The site on this Streptomyces DUF1877 family protein poses a mixed chemical problem. A strand offering backbone hydrogen bonds lies beside a helical surface where charged and nonpolar side chains are interspersed, and a binder must accommodate both. The binder is a 120-residue nanobody, numbered sequentially and not by an antibody scheme. All structures and binding outcomes are computed, and none has been checked by experiment.

Target sequence: MSIEFVMRSISLDIYRRVKAGELVYGQIAESDAVGKDWGILAHILKNGEAQGAPPLAALAIIGGQRLEEEEDADYGGTRVLGPEEVERISRELDFLTVGEIERRYATLDFSGVYGAEGSLPASPLDDFLAAFEELRDFYRAAAECGGAMMVWLG

Starting nanobody: QVQLQESGGGLVQPGGSLRLSCAASGSVDGIAVFGWYRQAPGKQREQVATILKSGKIRYADSVKGRFTISRDNAKNTVYLQMNSLKPEDTAVYYCNAAYFDDFGILQRSWGQGTQVTVSS

This is the structural model for those sequences.
């Protein structure tokens, strides 16, 4: 079974309506997915197991405010990040270099992380570099357009 | 829907110059951001420059001072003037546009790319 991270940027107008409960947008079919590699990538962005609040870069995957208070969400439900959060996260993703991502992939312990085999990622480094680049580039585009972000695991 | 067509690529010697153009067609009124990206064989795609409708510009560090992005909103065209070209600038260059569609959903459109080769 493959659980995939999905993200979609929404305009400020749509974001305001979703936050006010005036519009349900969690049923949008189209998505830009980071895919199945979200677990390993999130661990890399956290720089391992963190005590306390995660770094802003990791909030790209694990952050956002849950829209649904119902307990029927299998993987945390739909979460929304506002435009200010998107801008801050985009800046933090921009500061991370490909070299630092490579270093973390090579040195971190991935035991217990979704997508790991033992202490190592199941997928090769190039998959996570591609996933990181797509995540960074999508958040940058959203930030530059003044958008919010909807994210979920599905 | 936005379609993008790049032009202006080619073969040039080190130290030379090229000017890339990217014409947007279709539903172009809402384009908030144009960008140029490049990908060399075996390497990750990287952002080269972006320009917002407001005129705000961002460059990759590797091209600052050598490349200039501009946009002509009346023609829905973005340009990349590339000066002092180096062999490491060799790549396929892609135009990109970002906009919110009629449903308020962010869309990104990409061109097919234009080859730039810097070699003797």
């Amino acid at each position: 079974m493959s659980i995939e991270f999905v993200m979609r940027s929404i305009s400020l107008d749509i974001y305001r309506r979703v936050k006010a409960g005036e519009l349900v947008y969690g049923q949008i079919a189209e998505s830009d997915a980071v895919g199945k590699d979200w677990g390993i990538l999130a661990h890399i962005l956290k720089n391992g197991e963190a005590q306390g609040a995660p770094p802003l870069a990791a909030l790209a995957i694990i952050g956002g405010q849950r829209l649904e208070e119902e307990e029927d969400a299998d993987y945390g439900g739909t979460r929304v990040l506002g435009p200010e959060e998107v801008e801050r996260i985009s800046r933090e993703l921009d500061f991370l270099t490909v070299g630092e991502i490579e270093r973390r992939y090579a040195t971190l312990d991935f035991s217990g992380v979704y997508g790991a085999e033992g202490s190592l990622p199941a997928s090769p480094l190039d998959d996570f570099l591609a996933a990181f680049e797509e995540l960074r580039d999508f958040y940058r585009a959203a930030a530059e357009c003044g958008g919010a972000m909807m994210v979920w695991l599905g | 829907q936005v379609q993008l067509q790049e032009s202006g690529g080619g073969l040039v010697q080190p130290g030379g110059s090229l000017r890339l153009s990217c014409a947007a067609s279709g539903s172009v009124d809402g384009i908030a951001v144009f960008g140029w990206y490049r990908q060399a064989p075996g390497k990750q795609r990287e952002q080269v420059a972006t320009i917002l409708k407001s005129g705000k510009i961002r460059y990759a560090d590797s091209v600052k001072g050598r490349f200039t992005i501009s946009r002509d909103n009346a023609k829905n065209t973005v340009y990349l003037q590339m000066n002092s070209l180096k062999p490491e600038d060799t790549a396929v260059y892609y135009c990109n546009a970002a906009y919110f569609d009629d449903f308020g959903i962010l869309q990104r459109s990409w061109g097919q790319g234009t080859q730039v080769t810097v070699s003797s």

Initially, the nanobody's CDR3 pairs its backbone with target S9 and S11, while CDR1 and CDR2 meet the helix around target E144 and C145. All edits are in the nanobody. Each mutant is compared with the parent, meaning the best design so far.

The first mutant carries F100->V and F103->L in CDR3. F100 rests against target I10, S11, C145 and G147, and F103 makes a backbone hydrogen bond with target Y25. Computed binding goes down sharply, and no reliable pose emerges. Valine may be too short to span strand and helix, although the two edits cannot be separated.

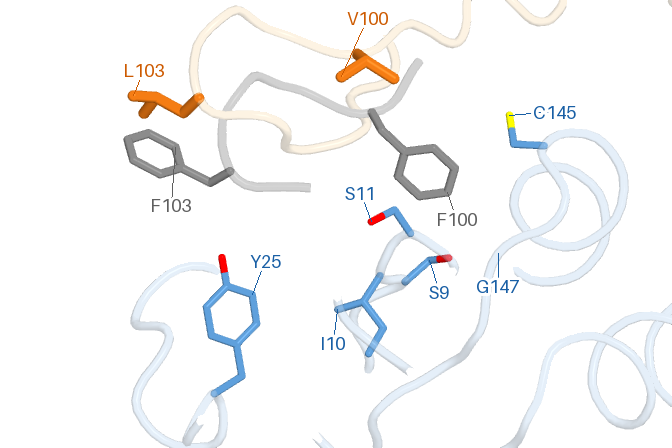
F100->V and F103->L are overlaid on the parent's pose near target I10, Y25 and C145, with old side chains gray, new ones orange and target residues blue. Throughout, dashed lines are the polar contacts of just the one model drawn; the text follows the consensus of the predictions, so the two can differ.

Next, I105->Q and R108->I alter two other CDR3 residues. I105 lies against target R8 and Y25, while R108 forms salt bridges with target D32 and E134 and touches F138. Predicted binding is much weaker, with the placement uncertain. Making a nonpolar contact polar and removing a charge beside acidic residues could each contribute.

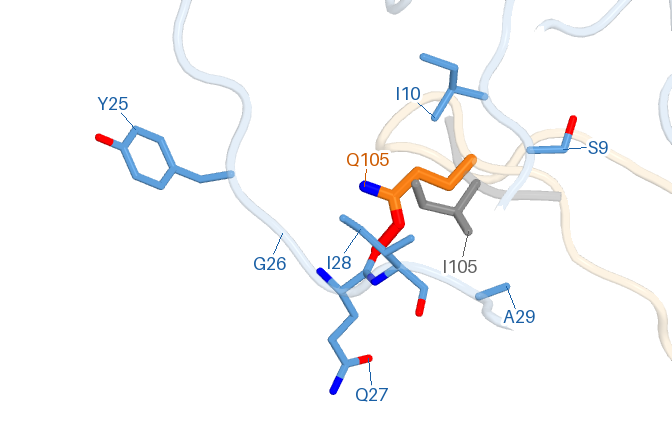
I105->Q is shown near target I10, Y25 and I28.

R58->H and R108->M replace two arginines. R58, in CDR2, pairs with target D94 but also sits near the like charge of target R140; R108 pairs with target D32 and E134. The modelled interface deteriorates badly and has no dependable geometry. Methionine is neutral and histidine mostly so, making lost charge pairing a plausible cause.

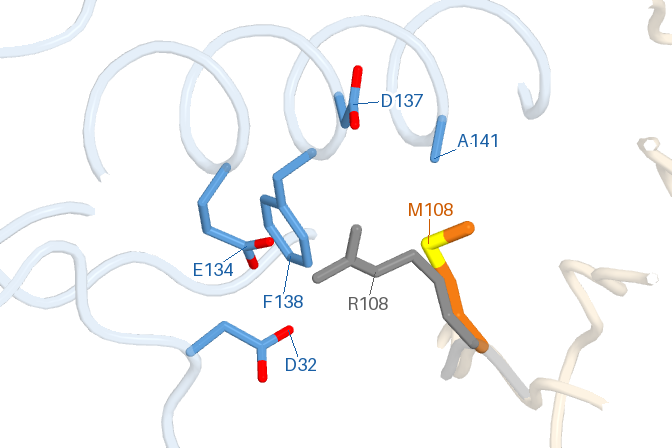
R108->M is overlaid on the parent's pose near target D32, E134 and F138.

F100->Y with L106->Y puts tyrosine at two neighboring sites. F100 spans target I10 and C145. L106 pairs its backbone with target S9 and sets its side chain among F138, A141, A142 and C145. This mutant ranks far worse, and the model cannot place it with confidence. A tyrosine ring may crowd the space around 106, but neither edit is tested alone.

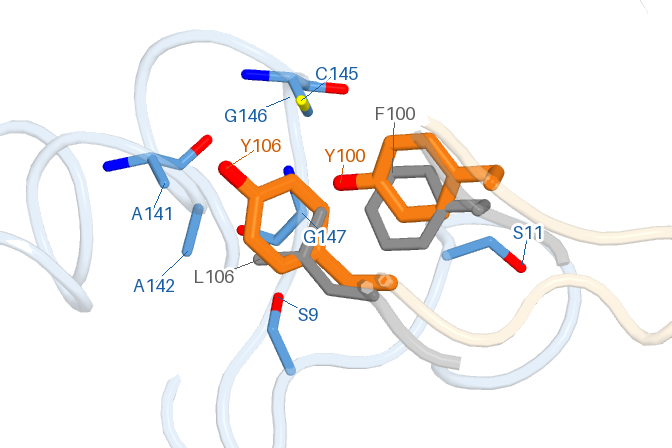
F100->Y and L106->Y are overlaid on the parent's pose near target S9, A141 and C145.

Another mutant combines R58->V, at the salt bridge to target D94, with F100->S, at the ring covering target I10 and C145. By the model, it is far less likely to bind. Its contacts are unresolved, and either the missing charge or the missing aromatic surface could be responsible.

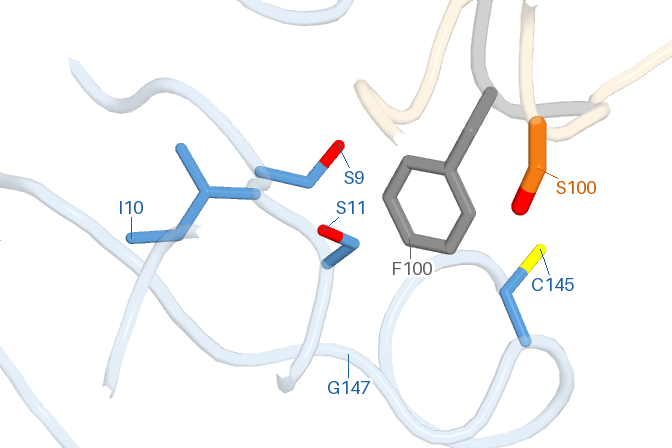
F100->S is shown with target I10, S11, C145 and G147.

V33->A shortens a CDR1 side chain that leans on target E144. Computed binding goes down steeply, leaving no trustworthy pose. Since this edit stands alone, the valine evidently matters, perhaps because alanine offers too little bulk against the helix or supports the loop less well.

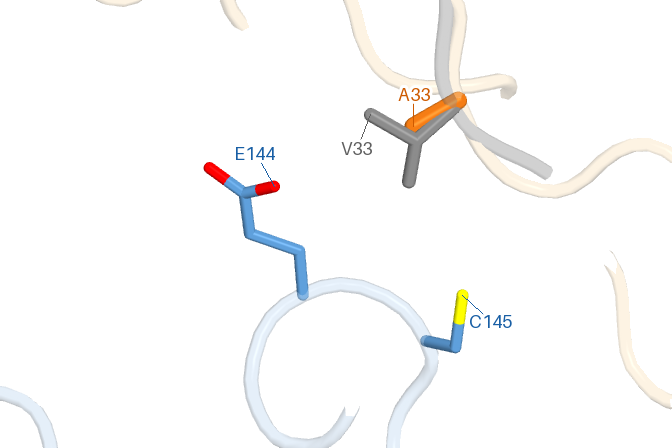
V33->A is overlaid on the parent's pose beside target E144 and C145.

V33->L and T50->Y enlarge two residues touching target E144, with which T50 in CDR2 also forms a hydrogen bond. Predicted binding is essentially unchanged, and the parent is retained. Both new residues contact E144, and Y50 preserves the hydrogen bond. This area seems to accept larger side chains without rewarding them.

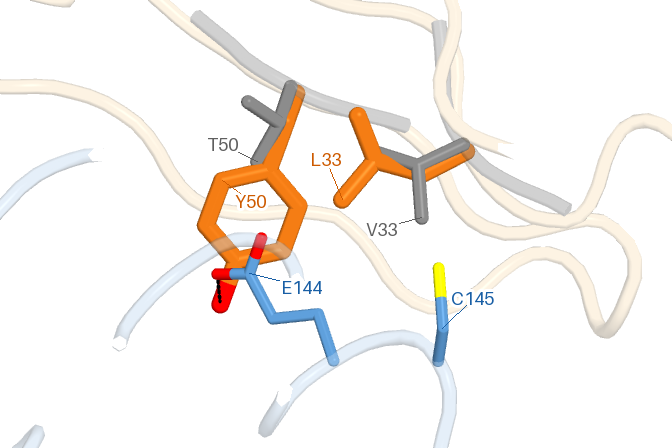
T50->Y and V33->L are shown beside target E144 and C145.

V28->T changes a CDR1 residue with no persistent target contact, and L52->R changes a CDR2 residue lying against target E144. The modelled interface improves, and this mutant becomes the parent. R52 still touches E144, though without a salt bridge. Elsewhere, nanobody V33 gains contact with target C145, and R108 now pairs with target D137. A positive charge may suit this acidic neighborhood, but the gain cannot be assigned to either edit.

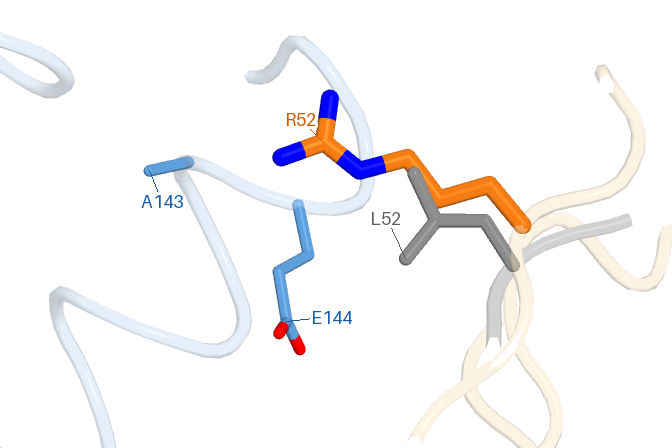
L52->R is shown beside target A143 and E144.

On this parent, A32->L and L106->F add bulk. A32 in CDR1 touches target C145, while L106 contacts target S9, A141, A142 and C145. Predicted binding is much weaker, and no convincing complex forms. As with the earlier tyrosine, an aromatic ring at 106 may not fit between strand and helix.

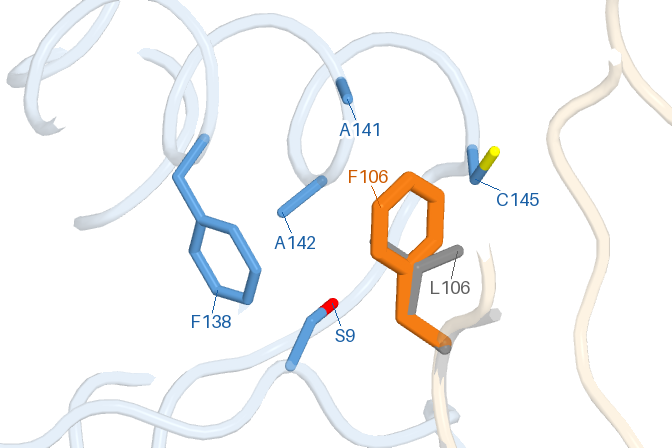
L106->F is shown among target S9, F138, A141, A142 and C145.

R108->W replaces the arginine that now pairs with target D137 and rests on A141. The mutant ranks far worse and lacks a credible pose. Tryptophan offers ample surface but no charge, so this single edit suggests that 108 needs a flexible cation, consistent with the isoleucine and methionine mutants.

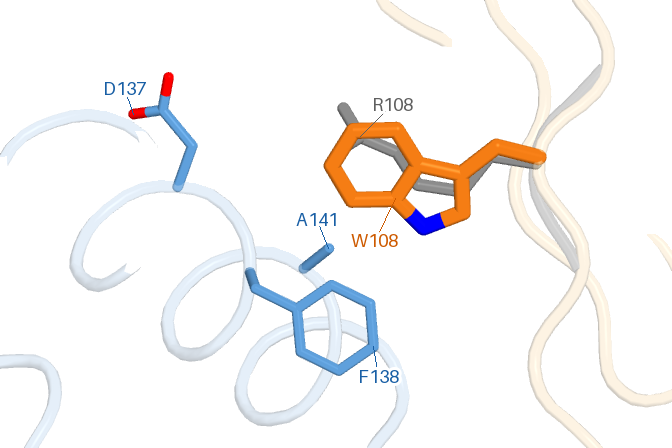
R108->W is shown near target D137, F138 and A141.

A32->L is then tested alone, at the alanine touching target C145. Computed binding goes up, and the edit is carried forward. L32 keeps that contact and probably covers the cysteine more fully. The gain comes even though nanobody R58 loses its salt bridge to target D94, so that pairing appears dispensable. The result also implicates L106->F in the earlier double mutant's decline.

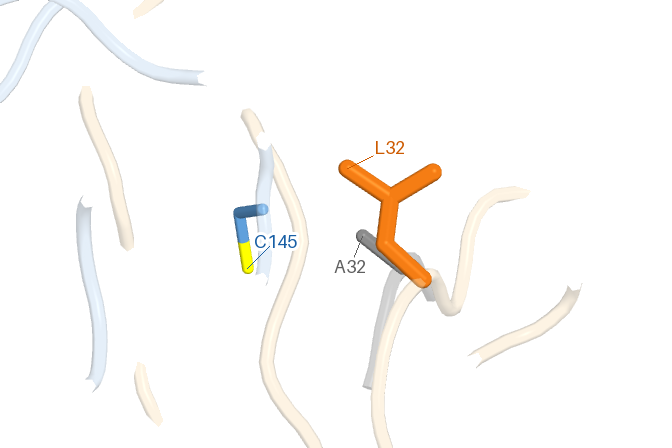
A32->L is shown against target C145.

F100->Y, F103->L and I105->M together rework CDR3. In the parent, F100 covers target I10, S11, C145 and G147, F103 makes a backbone hydrogen bond with target Y25, and I105 touches target R8 and Y25. Predicted binding is stronger, and all three edits enter the new parent. Y100 adds a hydrogen bond to target S9 while still spanning I10 and C145, and M105 extends its contacts to I10. L103 only grazes target I14 and Y25. Nanobody L106 shifts from target A142 and C145 toward F138. Closer engagement of the strand may explain the gain, though no edit is isolated. The acceptance of Y100 here points toward L106->Y as the liability in the double tyrosine mutant.

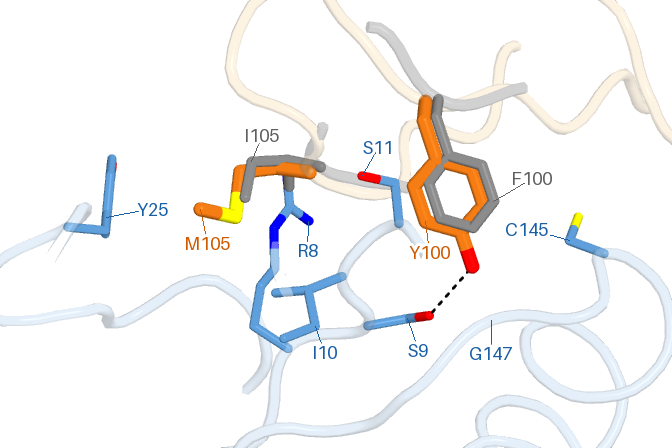
F100->Y and I105->M are shown with target R8, S9, I10, Y25 and C145.

M105->R puts a charge on the side chain lying across target R8, I10 and Y25. The modelled interface deteriorates severely, with no settled pose. Arginine would probably face repulsion from R8 and be poorly solvated against I10. This fits a preference for nonpolar residues at 105, as does the earlier glutamine mutant.

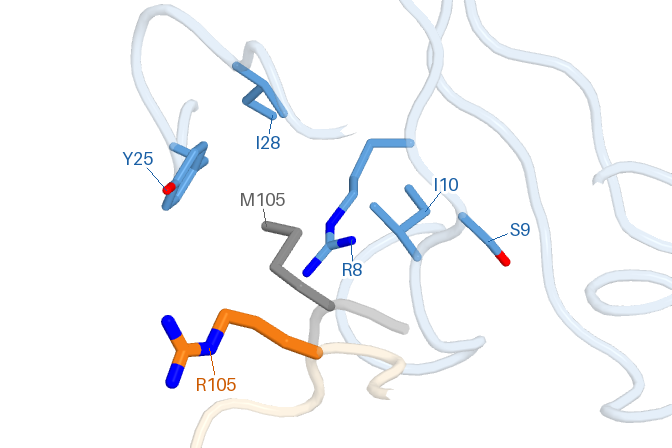
M105->R is overlaid on the parent's pose near target R8, I10 and Y25.

Y100->V, M105->K and L106->T change the residues along the target strand. Y100 bonds to target S9 and covers I10 and C145, M105 touches R8, I10 and Y25, and L106 contacts F138 and A141 while its backbone bonds to R8 and S9. The model rates this mutant far less likely to bind and finds no firm placement. Lost nonpolar bulk and a cation near R8 are both reasonable explanations.

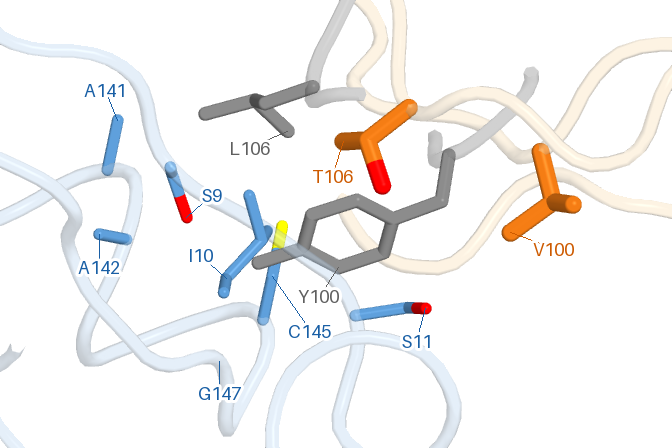
L106->T and Y100->V are overlaid on the parent's pose near target S9, I10, A141 and C145.

Y100->F removes the hydroxyl from the residue bonded to target S9, and R108->Q neutralizes the partner of target D137. Computed binding goes down by a wide margin, and the pose is uncertain. Phenylalanine served at 100 in earlier parents, so the lost charge is the likelier cause, although the hydroxyl may also count.

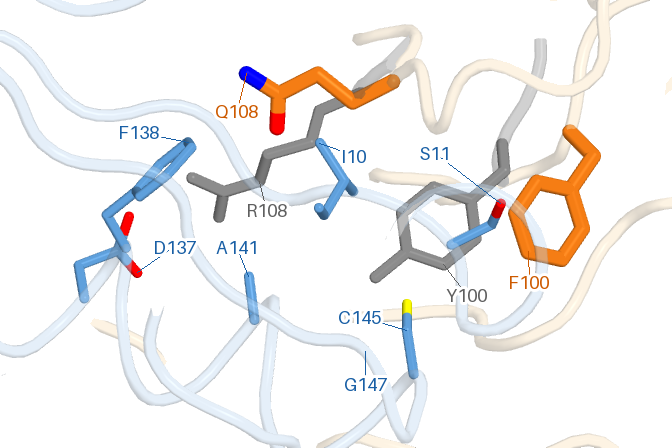
Y100->F and R108->Q are overlaid on the parent's pose near target I10, D137 and C145.

L32->I, Y100->E and D101->S come next. L32 touches target C145, Y100 spans target S9, I10, S11 and C145, and D101 in CDR3 has no lasting target contact. The mutant ranks much worse, without a reliable complex. A carboxylate seems ill suited to the largely nonpolar patch beneath 100, but the other edits may contribute.

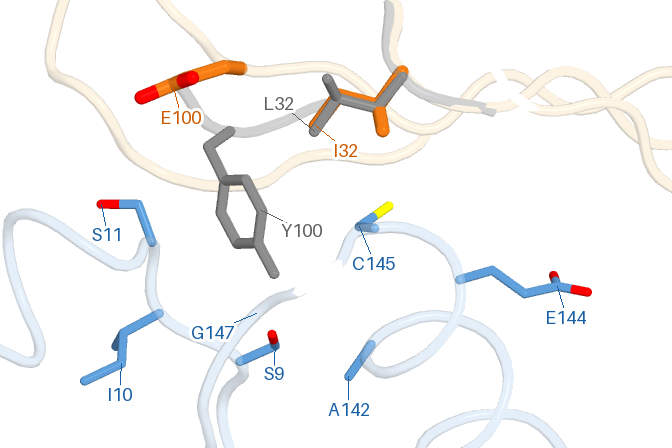
Y100->E and L32->I are overlaid on the parent's pose near target I10, E144 and C145.

Y100->S alone replaces the ring that covers target I10 and C145 and bonds to S9. Predicted binding is far weaker, and no pose is well supported. Serine retains a hydroxyl but lacks the reach and surface of tyrosine, suggesting that the ring is central to this contact.

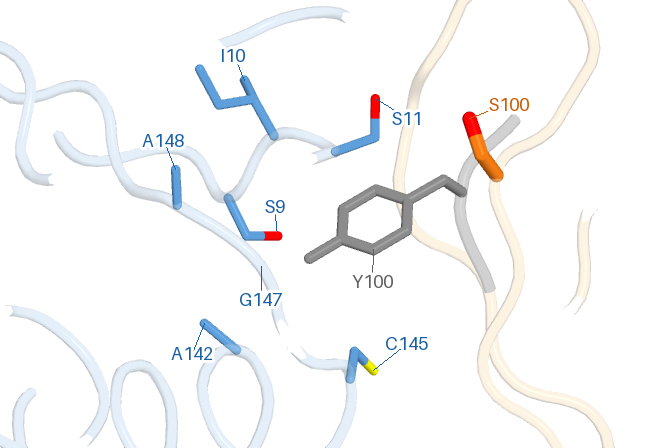
Y100->S is shown with target S9, I10, S11 and C145.

The best design carries V28->T, A32->L, L52->R, F100->Y, F103->L and I105->M. It ranks far better than the start and has a confidently predicted interface, in which the salt bridge from nanobody R58 to target D94 is present again.

Final nanobody: QVQLQESGGGLVQPGGSLRLSCAASGSTDGILVFGWYRQAPGKQREQVATIRKSGKIRYADSVKGRFTISRDNAKNTVYLQMNSLKPEDTAVYYCNAAYYDDLGMLQRSWGQGTQVTVSS

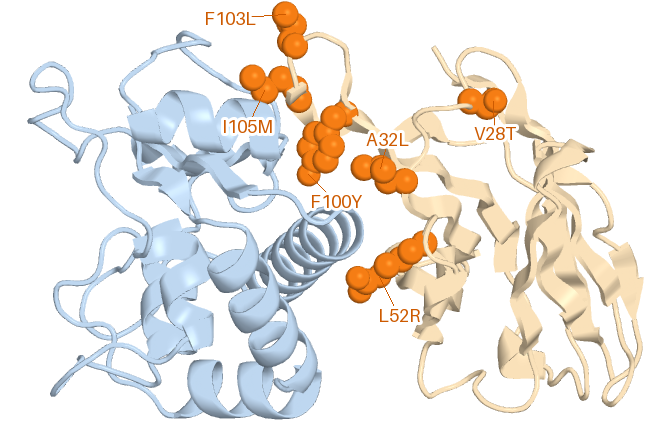
The final complex is shown with the target pale blue, the nanobody pale orange and the side chains that differ from the start as orange spheres.

For this target, the predictions favor a CDR3 whose backbone pairs with target S9 and S11 through nanobody positions 106 and 104. Around that pairing, they favor tyrosine or phenylalanine at 100 to span target I10 and C145, methionine or isoleucine at 105 against target R8 and Y25, leucine at 106 against the helix, and arginine at 108 near target D137. Along target E144 and C145, they favor leucine at 32, at least the bulk of valine at 33 and a hydrogen-bonding side chain at 50; arginine at 52 is part of an improved pair of edits. The clearest things to avoid are alanine at 33, serine at 100, arginine at 105 and tryptophan at 108. Combined edits also argue against aromatic rings at 106, other small or acidic residues at 100, polar residues at 105 and any loss of charge at 108.